# Editing a nanobody against ubiquitin-related modifier 1

This site on ubiquitin-related modifier 1 from Kluyveromyces lactis posed a mixed chemical problem. Leucines on its strands and a helix lay among acidic side chains, small hydroxyl groups and an arginine. A binder had to cover the greasy patches while providing for the polar groups beside them.

Target sequence: MVRVIIEFLGGLDVIVKKQRQYKVDVQLDGKDEINVGDLIQWIVDNLIEHEGDVNVFLENDSIRPGILTLINDTDWELEGEKEYVLEDGDVVSFTSTLHGG

Starting nanobody: QLQLVESGGGLVQPGGSLRLSCEASGSTFGIIGMAWYRQAPGKQRELVAWIHTDGSAKYADSVKGRFTISRDNAKNTVYLQMNSLRPEDTAIYYCAALSRPYDDKEFHWGKGTPVTVSS

This is the structural model for those sequences.
């Protein structure tokens, strides 16, 4: 079990019951460590309200390219992305970015 | 509204150096981190360096040892010193800021400054 804060920014909160922040305990049977990849699946299973909204968050089982993912206010690209092992009190933020094209 | 303005880009030969600057102005309350990203033609935008308000910095592997991010807290300005530049560093460089005005967190982008490394 790991206690994390999840944030949905840039309008993404609409797919998770219009709530921008979730303080949750994440627990997966048989796992001593919970990484960000596990959290993303947990979000899909527990927070996304409508199955059709999964496409707003994921593409090909990965975070959509237009979504910036932060771990403790740092771009997850610098922290190991899906492989980052969560610790109690970690803040994981997802925001839709505006860019052309 | 928070505005980010980059400067210092240009044309430079391989092995050369440039120093980029990014000044945050307007509603600068709540800035908690600043970063440099870059985007080469036909490629996705990629992170270059990140610096937090406490001065701690992290770098993408492709620039580690060559680029240095720094900040001037008094001016809400972040810099990117780019040394030993290579043709593959050619891109538009974007300043970014993470701010938390009150309880909300927002991510902001500048307009970009082009850097061309070519002989």
């Amino acid at each position: 079990m790991v206690r994390v804060i999840i944030e949905f920014l840039g309008g993404l909160d609409v797919i998770v019951k219009k709530q921008r922040q979730y303080k949750v305990d994440v627990q997966l049977d048989g796992k001593d460590e919970i990484n960000v990849g596990d959290l993303i699946q947990w979000i899909v299973d527990n927070l996304i309200e409508h199955e059709g909204d999964v496409n707003v968050f994921l593409e090909n089982d990965s975070i959509r390219p237009g979504i910036l993912t932060l771990i403790n206010d740092t771009d997850w690209e610098l922290e190991g992305e899906k492989e980052y092992v969560l610790e109690d009190g970690d803040v994981v933020s997802f925001t839709s970015t505006l860019h052309g094209g | 509204q928070l505005q980010l303005v980059e400067s210092g880009g240009g044309l430079v030969q391989p092995g050369g150096s440039l120093r980029l600057s990014c000044e945050a102005s307007g509603s600068t309350f709540g800035i908690i981190g600043m970063a440099w990203y870059r985007q080469a033609p036909g490629k996705q935008r990629e992170l270059v360096a990140w610096i937090h308000t406490d001065g701690s910095a992290k770098y993408a592997d492709s620039v580690k040892g060559r680029f240095t991010i720094s900040r001037d807290n008094a001016k809400n300005t972040v810099y990117l010193q780019m040394n030993s530049l290579r043709p593959e560093d050619t891109a538009i460089y974007y300043c970014a800021a993470l701010s938390r005005p009150y309880d909300d967190k927002e991510f902001h982008w500048g307009k970009g400054t082009p850097v061309t490394v070519s002989s």

All structures and binding outcomes were computed, not measured. Each round was built on the best design so far, called the reference, and compared with it. Numbering is sequential along each chain and follows no antibody scheme.

## Round 1: K105Y

The binder's Lys105, in CDR3, formed salt bridges with target Glu7 and Asp73, lay against Leu9 and hydrogen-bonded to Ser93. Once K105Y was made, the predicted interaction remained about as strong, and the reference stood.

The tyrosine covered target Leu9, Leu70 and Ser93 and hydrogen-bonded to Asp73 and Ser93. Ring packing may have offset the lost salt bridges.

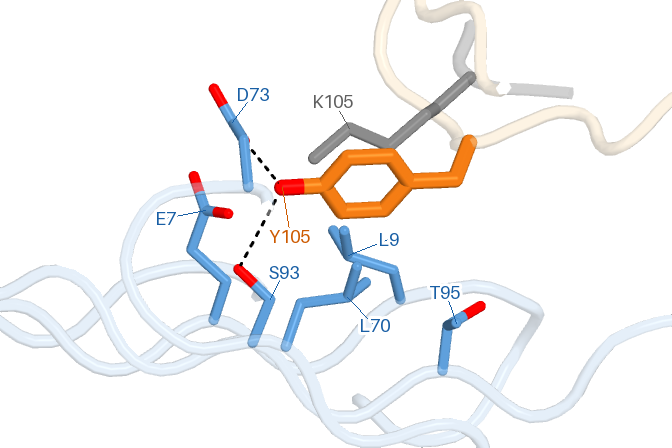
K105Y, with the old binder laid onto the new pose, shows the old side chain in gray, the new in orange, and target residues including Glu7, Leu9, Leu70 and Asp73 in blue. Only one of the repeated predictions is pictured each time, with dashes for its possible hydrogen bonds; some don't hold up in repeat predictions, and the text doesn't count them.

## Round 2: I32Y+K58H+D104W

The binder's Ile32 (CDR1) touched target Asp73, its Lys58 (CDR2) met target Leu78 and paired with Glu79, and its Asp104 (CDR3) paired with target Arg20. By the model's reckoning, this variant was a far weaker binder, and it was dropped.

No reliable pose emerged. Lost charge pairs or added bulk could have been responsible, but no single edit could be blamed.

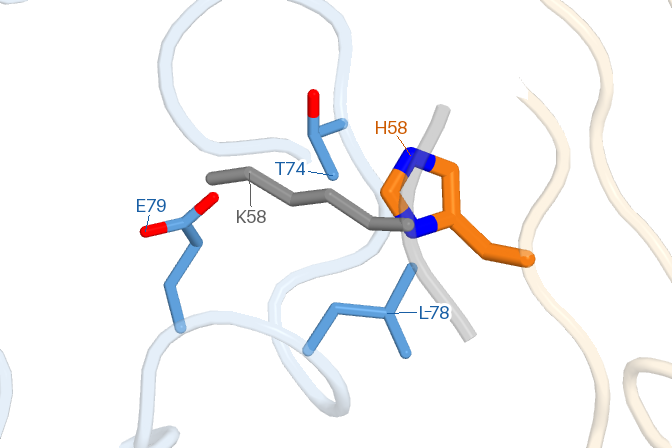
K58H is shown with target Thr74, Leu78 and Glu79.

## Round 3: K105E

This edit reversed the charge of binder Lys105, the partner of target Glu7 and Asp73. The binder ended up with weaker predicted binding, and lysine stayed.

The pose was uncertain. A glutamate would probably repel those acids, without the packing that tyrosine had offered in exchange.

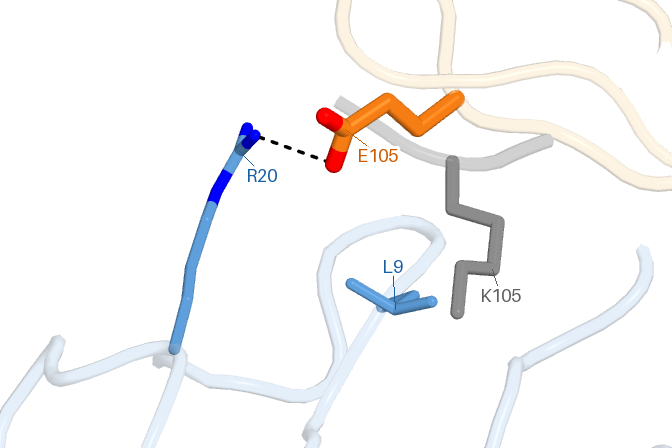
K105E is shown with target Leu9 and Arg20, the old binder laid onto the new pose.

## Round 4: D104Q

Binder Asp104 held a salt bridge to Arg20 in a target loop. Once D104Q was made, the modelled interaction was strengthened, and the variant became the reference.

Glutamine both hydrogen-bonded to Arg20 and rested against it, while the binder's framework Gln44 reached target Pro65. A longer, neutral amide may have served the arginine while bringing less negative charge to a largely acidic surface.

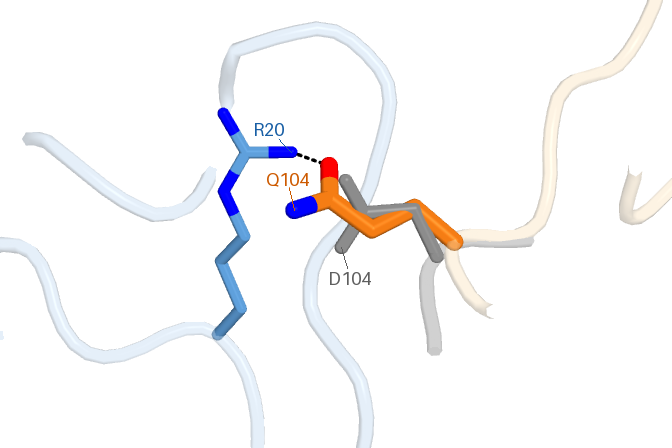
D104Q is shown with target Arg20.

## Round 5: H52Y

Binder His52, in CDR2, hydrogen-bonded to target Thr74. The model rated the H52Y variant a slightly weaker binder, so it was set aside.

Tyrosine kept that bond, and framework Arg45 gained target Pro65 and Thr97. However, binder Trp50 lost its packing against Thr74, and binder Gln104 lost its hydrogen bond to Arg20. The larger ring may have unsettled the fit.

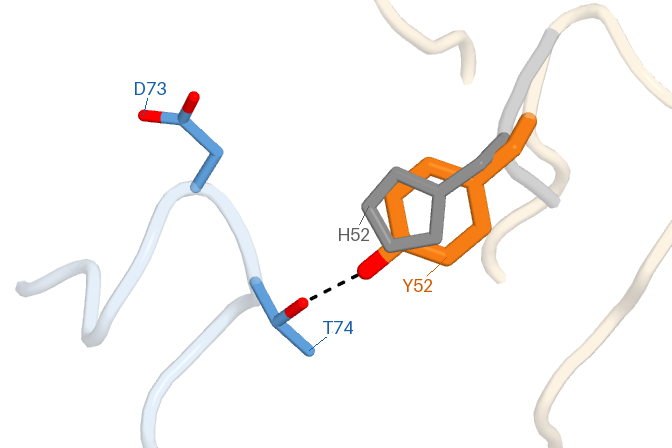
H52Y is shown with target Asp73 and Thr74.

## Round 6: I32R+K105Y+E106S

Binder Ile32 touched target Asp73, and binder Lys105 engaged Glu7, Leu9 and Asp73. Its CDR3 neighbor Glu106 had no lasting target contact. With these edits, the binder ended up binding far worse in the prediction, and none was kept.

The complex could not be placed with confidence. Since K105Y alone had been tolerated earlier, suspicion fell on the other edits or on the combination.

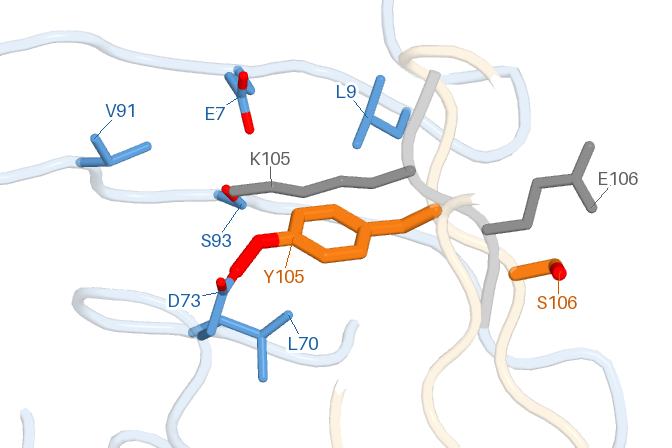
K105Y and E106S are shown with target Glu7, Leu9, Leu70, Asp73, Val91 and Ser93.

## Round 7: Y59I

Binder Tyr59, in CDR2, only grazed target Leu78. Once Y59I was made, the computed interaction was essentially preserved, and the reference was unchanged.

Isoleucine stayed just as marginal. Binder Trp50 and Lys58 gained contacts with Leu78, while binder His52 lost its bond to Thr74. This edge position seemed to contribute little.

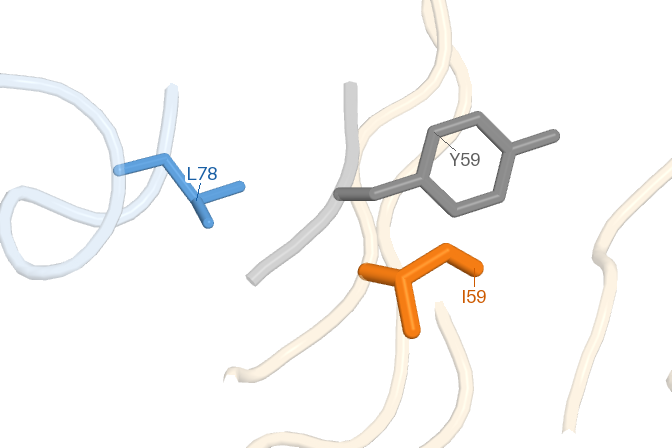
Y59I is shown with target Leu78.

## Round 8: H52L+Y102S+K105Y

Binder His52 bonded to target Thr74, Tyr102 in CDR3 had no persistent partner, and binder Lys105 bridged Glu7 and Asp73 beside Leu9. By the model's reckoning, the variant was a far stronger binder, and it became the reference.

The pose shifted. Leu52 lay against target Asp73, and Ser102 remained free. Tyr105 covered target Leu9, Leu70, Ser93 and Thr95, hydrogen-bonding to Asp73 and Ser93. Binder Lys58 added packing against Thr74 and Glu79, binder Gln104 bonded to the Gly10 backbone, and framework Tyr37 let go of target Asp75.

Tyrosine plausibly suited a leucine patch with a polar rim. Yet it had brought no gain alone in round 1, so the credit belonged to the combination.

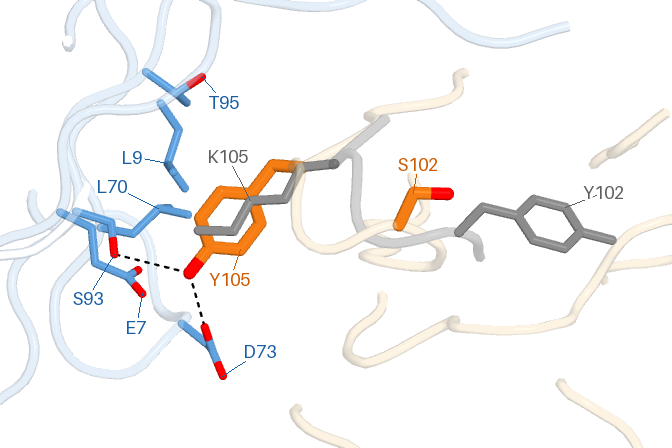
K105Y and Y102S are shown with target residues including Leu9, Leu70, Asp73 and Ser93, the old binder laid onto the new pose.

## Round 9: K58F+Q104V+Y105Q

Binder Lys58 lay along target Thr74 and Leu78 and paired with Glu79. In CDR3, Gln104 held the target's Gly10 backbone and Tyr105 covered the Leu9 and Leu70 patch. After these edits, predicted binding ended up far worse, and the reference stood.

No dependable pose was found. Removing a charge pair, an amide and a well-packed ring together probably cost too much, though their shares were unknown.

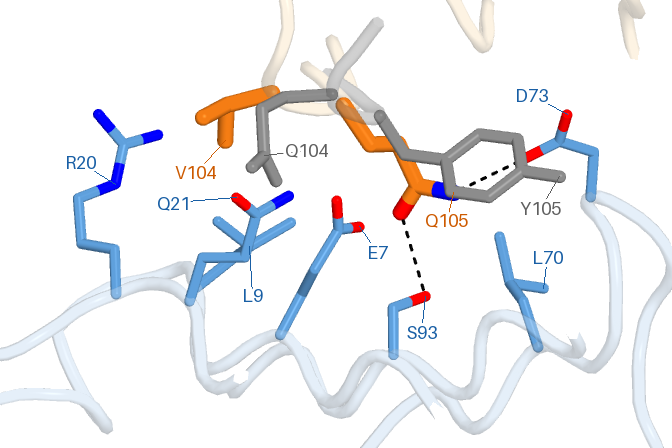
Y105Q and Q104V are shown with target residues including Leu9, Arg20, Leu70 and Asp73, the old binder laid onto the new pose.

## Round 10: H108S

Binder His108, in CDR3, made no consistent contact with the target. Once H108S was made, the predicted interaction held at about the same level, and the edit was not carried forward.

Serine found no partner either, although binder Phe107 settled against target Leu68. Position 108 appeared to lie outside the working interface.

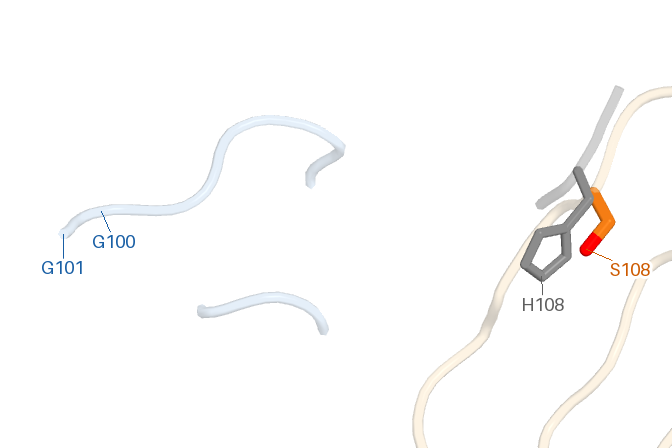
H108S is shown with target Gly100 and Gly101.

## Round 11: Q104D+Y105K+F107L

In CDR3, Gln104 bonded to target Gly10, Tyr105 covered the leucine patch, and Phe107 brushed target Leu98 and Gly100. The model judged this variant a weaker binder, and it was discarded.

Asp104 kept the Gly10 bond and regained Arg20, Lys105 again paired with Glu7 and Asp73, and Leu107 touched target Leu68. Binder Arg100 lost its own salt bridge to Glu7. Exposed charge pairs may have been worth less than tyrosine's packing, but F107L clouded that comparison.

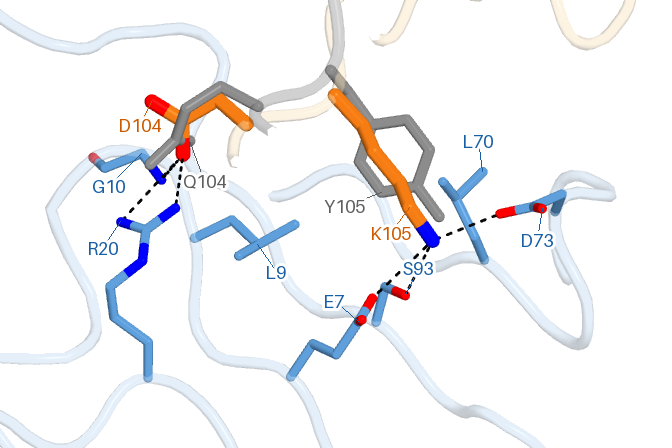
Y105K and Q104D are shown with target residues including Glu7, Gly10, Arg20 and Asp73.

## Round 12: M34D

Binder Met34, in CDR1, had no stable contact with the target. With M34D, the binder ended up with slightly better computed binding and became the reference.

Asp34 did not engage the target either. Binder Phe107 gained packing against Leu68, while binder Asp103 came near the like-charged target Glu7. These contacts did not clearly explain the small gain.

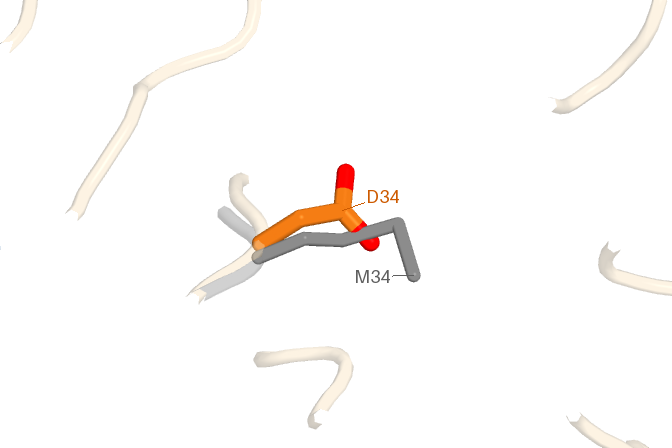
M34D is shown with no target residue near enough to draw.

## Round 13: S102Y

This edit restored tyrosine at binder Ser102, which had no regular target partner. Once it was made, the modelled interaction was largely preserved, and the reference kept serine.

Tyr102 remained unengaged, although binder Phe107 gained packing against target Leu98 and backbone hydrogen bonds with His99 and Gly100. The result suggested that Y102S had mattered little in round 8.

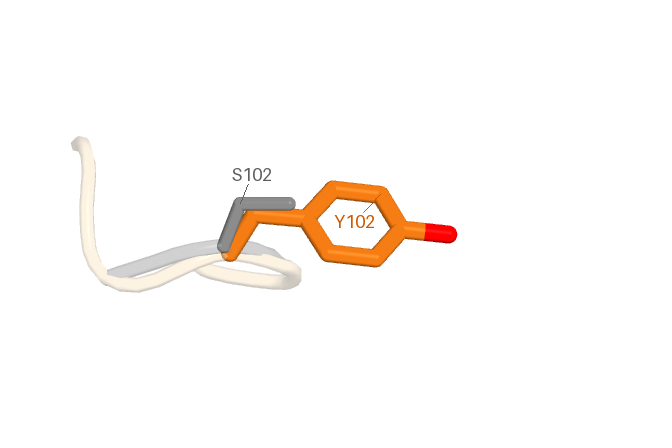
S102Y is shown with no target residue within drawing range.

## Round 14: W50L+Y59L+Y105S

Binder Trp50, in CDR2, spanned target Leu70, Asp73, Thr74 and Asp75 and hydrogen-bonded to the Asp73 backbone. Binder Tyr59 skimmed Leu78, while binder Tyr105 covered Leu9, Leu70 and Ser93 and bonded to Asp73. By the model's reckoning, the variant was far weaker, and it was dropped.

The nanobody took a different pose, with Leu50 against target Leu68 and neither Leu59 nor Ser105 engaged. Losing the rings at 50 and 105 together probably removed its main anchors.

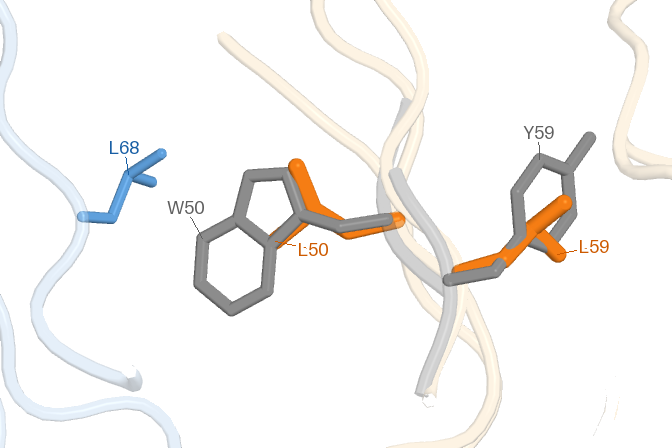
W50L and Y59L are shown with target Leu68, the old binder laid onto the new pose.

## Round 15: W50H

Here binder Trp50, lying across target Leu70 and the loop from Asp73 to Asp75, was changed alone. Predicted binding ended up far worse, and tryptophan stayed.

Histidine touched only target Thr74. Binder Leu52 also lost Asp73, and binder Lys58 lost its packing against Thr74 and Glu79. The smaller ring apparently could neither span the loop nor support the neighboring contacts.

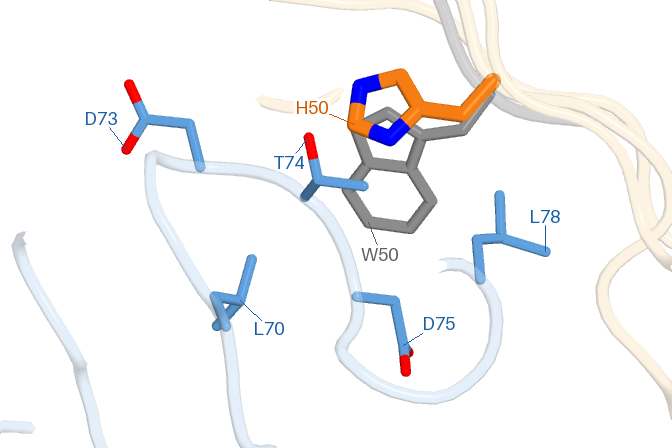
W50H is shown with target Leu70, Asp73, Thr74, Asp75 and Leu78.

## The final design: M34D+H52L+Y102S+D104Q+K105Y

The reference from round 12 was the best overall. It was predicted to bind far better than the starting nanobody, with a confidently modelled interface.

Final sequence: QLQLVESGGGLVQPGGSLRLSCEASGSTFGIIGDAWYRQAPGKQRELVAWILTDGSAKYADSVKGRFTISRDNAKNTVYLQMNSLRPEDTAIYYCAALSRPSDQYEFHWGKGTPVTVSS

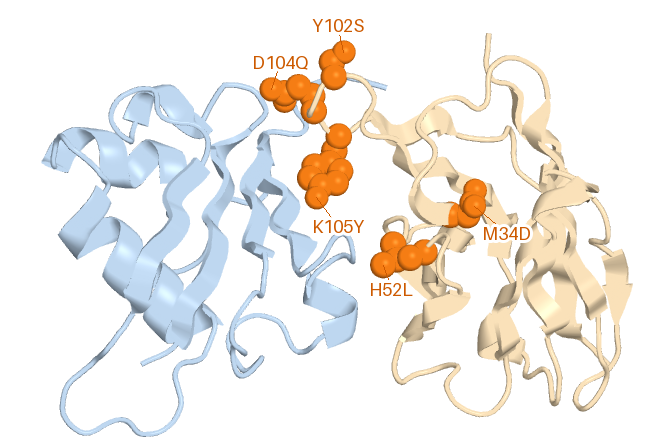
The final complex is shown with the target in pale blue, the binder in pale orange and the side chains that differ from the start as orange spheres.

## What the predictions favored

The predictions favored large rings that could also donate a hydrogen bond. Binder Trp50, the best-supported anchor, covered the target's Asp73 loop and bonded to its backbone. Binder Tyr105 covered Leu9 and Leu70 and bonded to Asp73, though it brought a gain only in a combination that included Leu52.

Around this core, the favored binder set aliphatic Ile32 and Leu52 against target Asp73, Leu47 against target Asp75 and Leu78, and aromatic Phe107 against target Leu68. Its positive Lys58 and Arg100 met target Glu79 and Glu7, respectively, although neither was tested alone. Neutral glutamine was preferred to aspartate at binder position 104, while positions 59, 102 and 108 tolerated the single edits tried.

The predictions argued against a smaller side chain at 50, an acid at 105 and, mildly, tyrosine at 52. Changing several contacting residues at once usually cost the pose, and extra salt bridges were no guarantee of stronger predicted binding.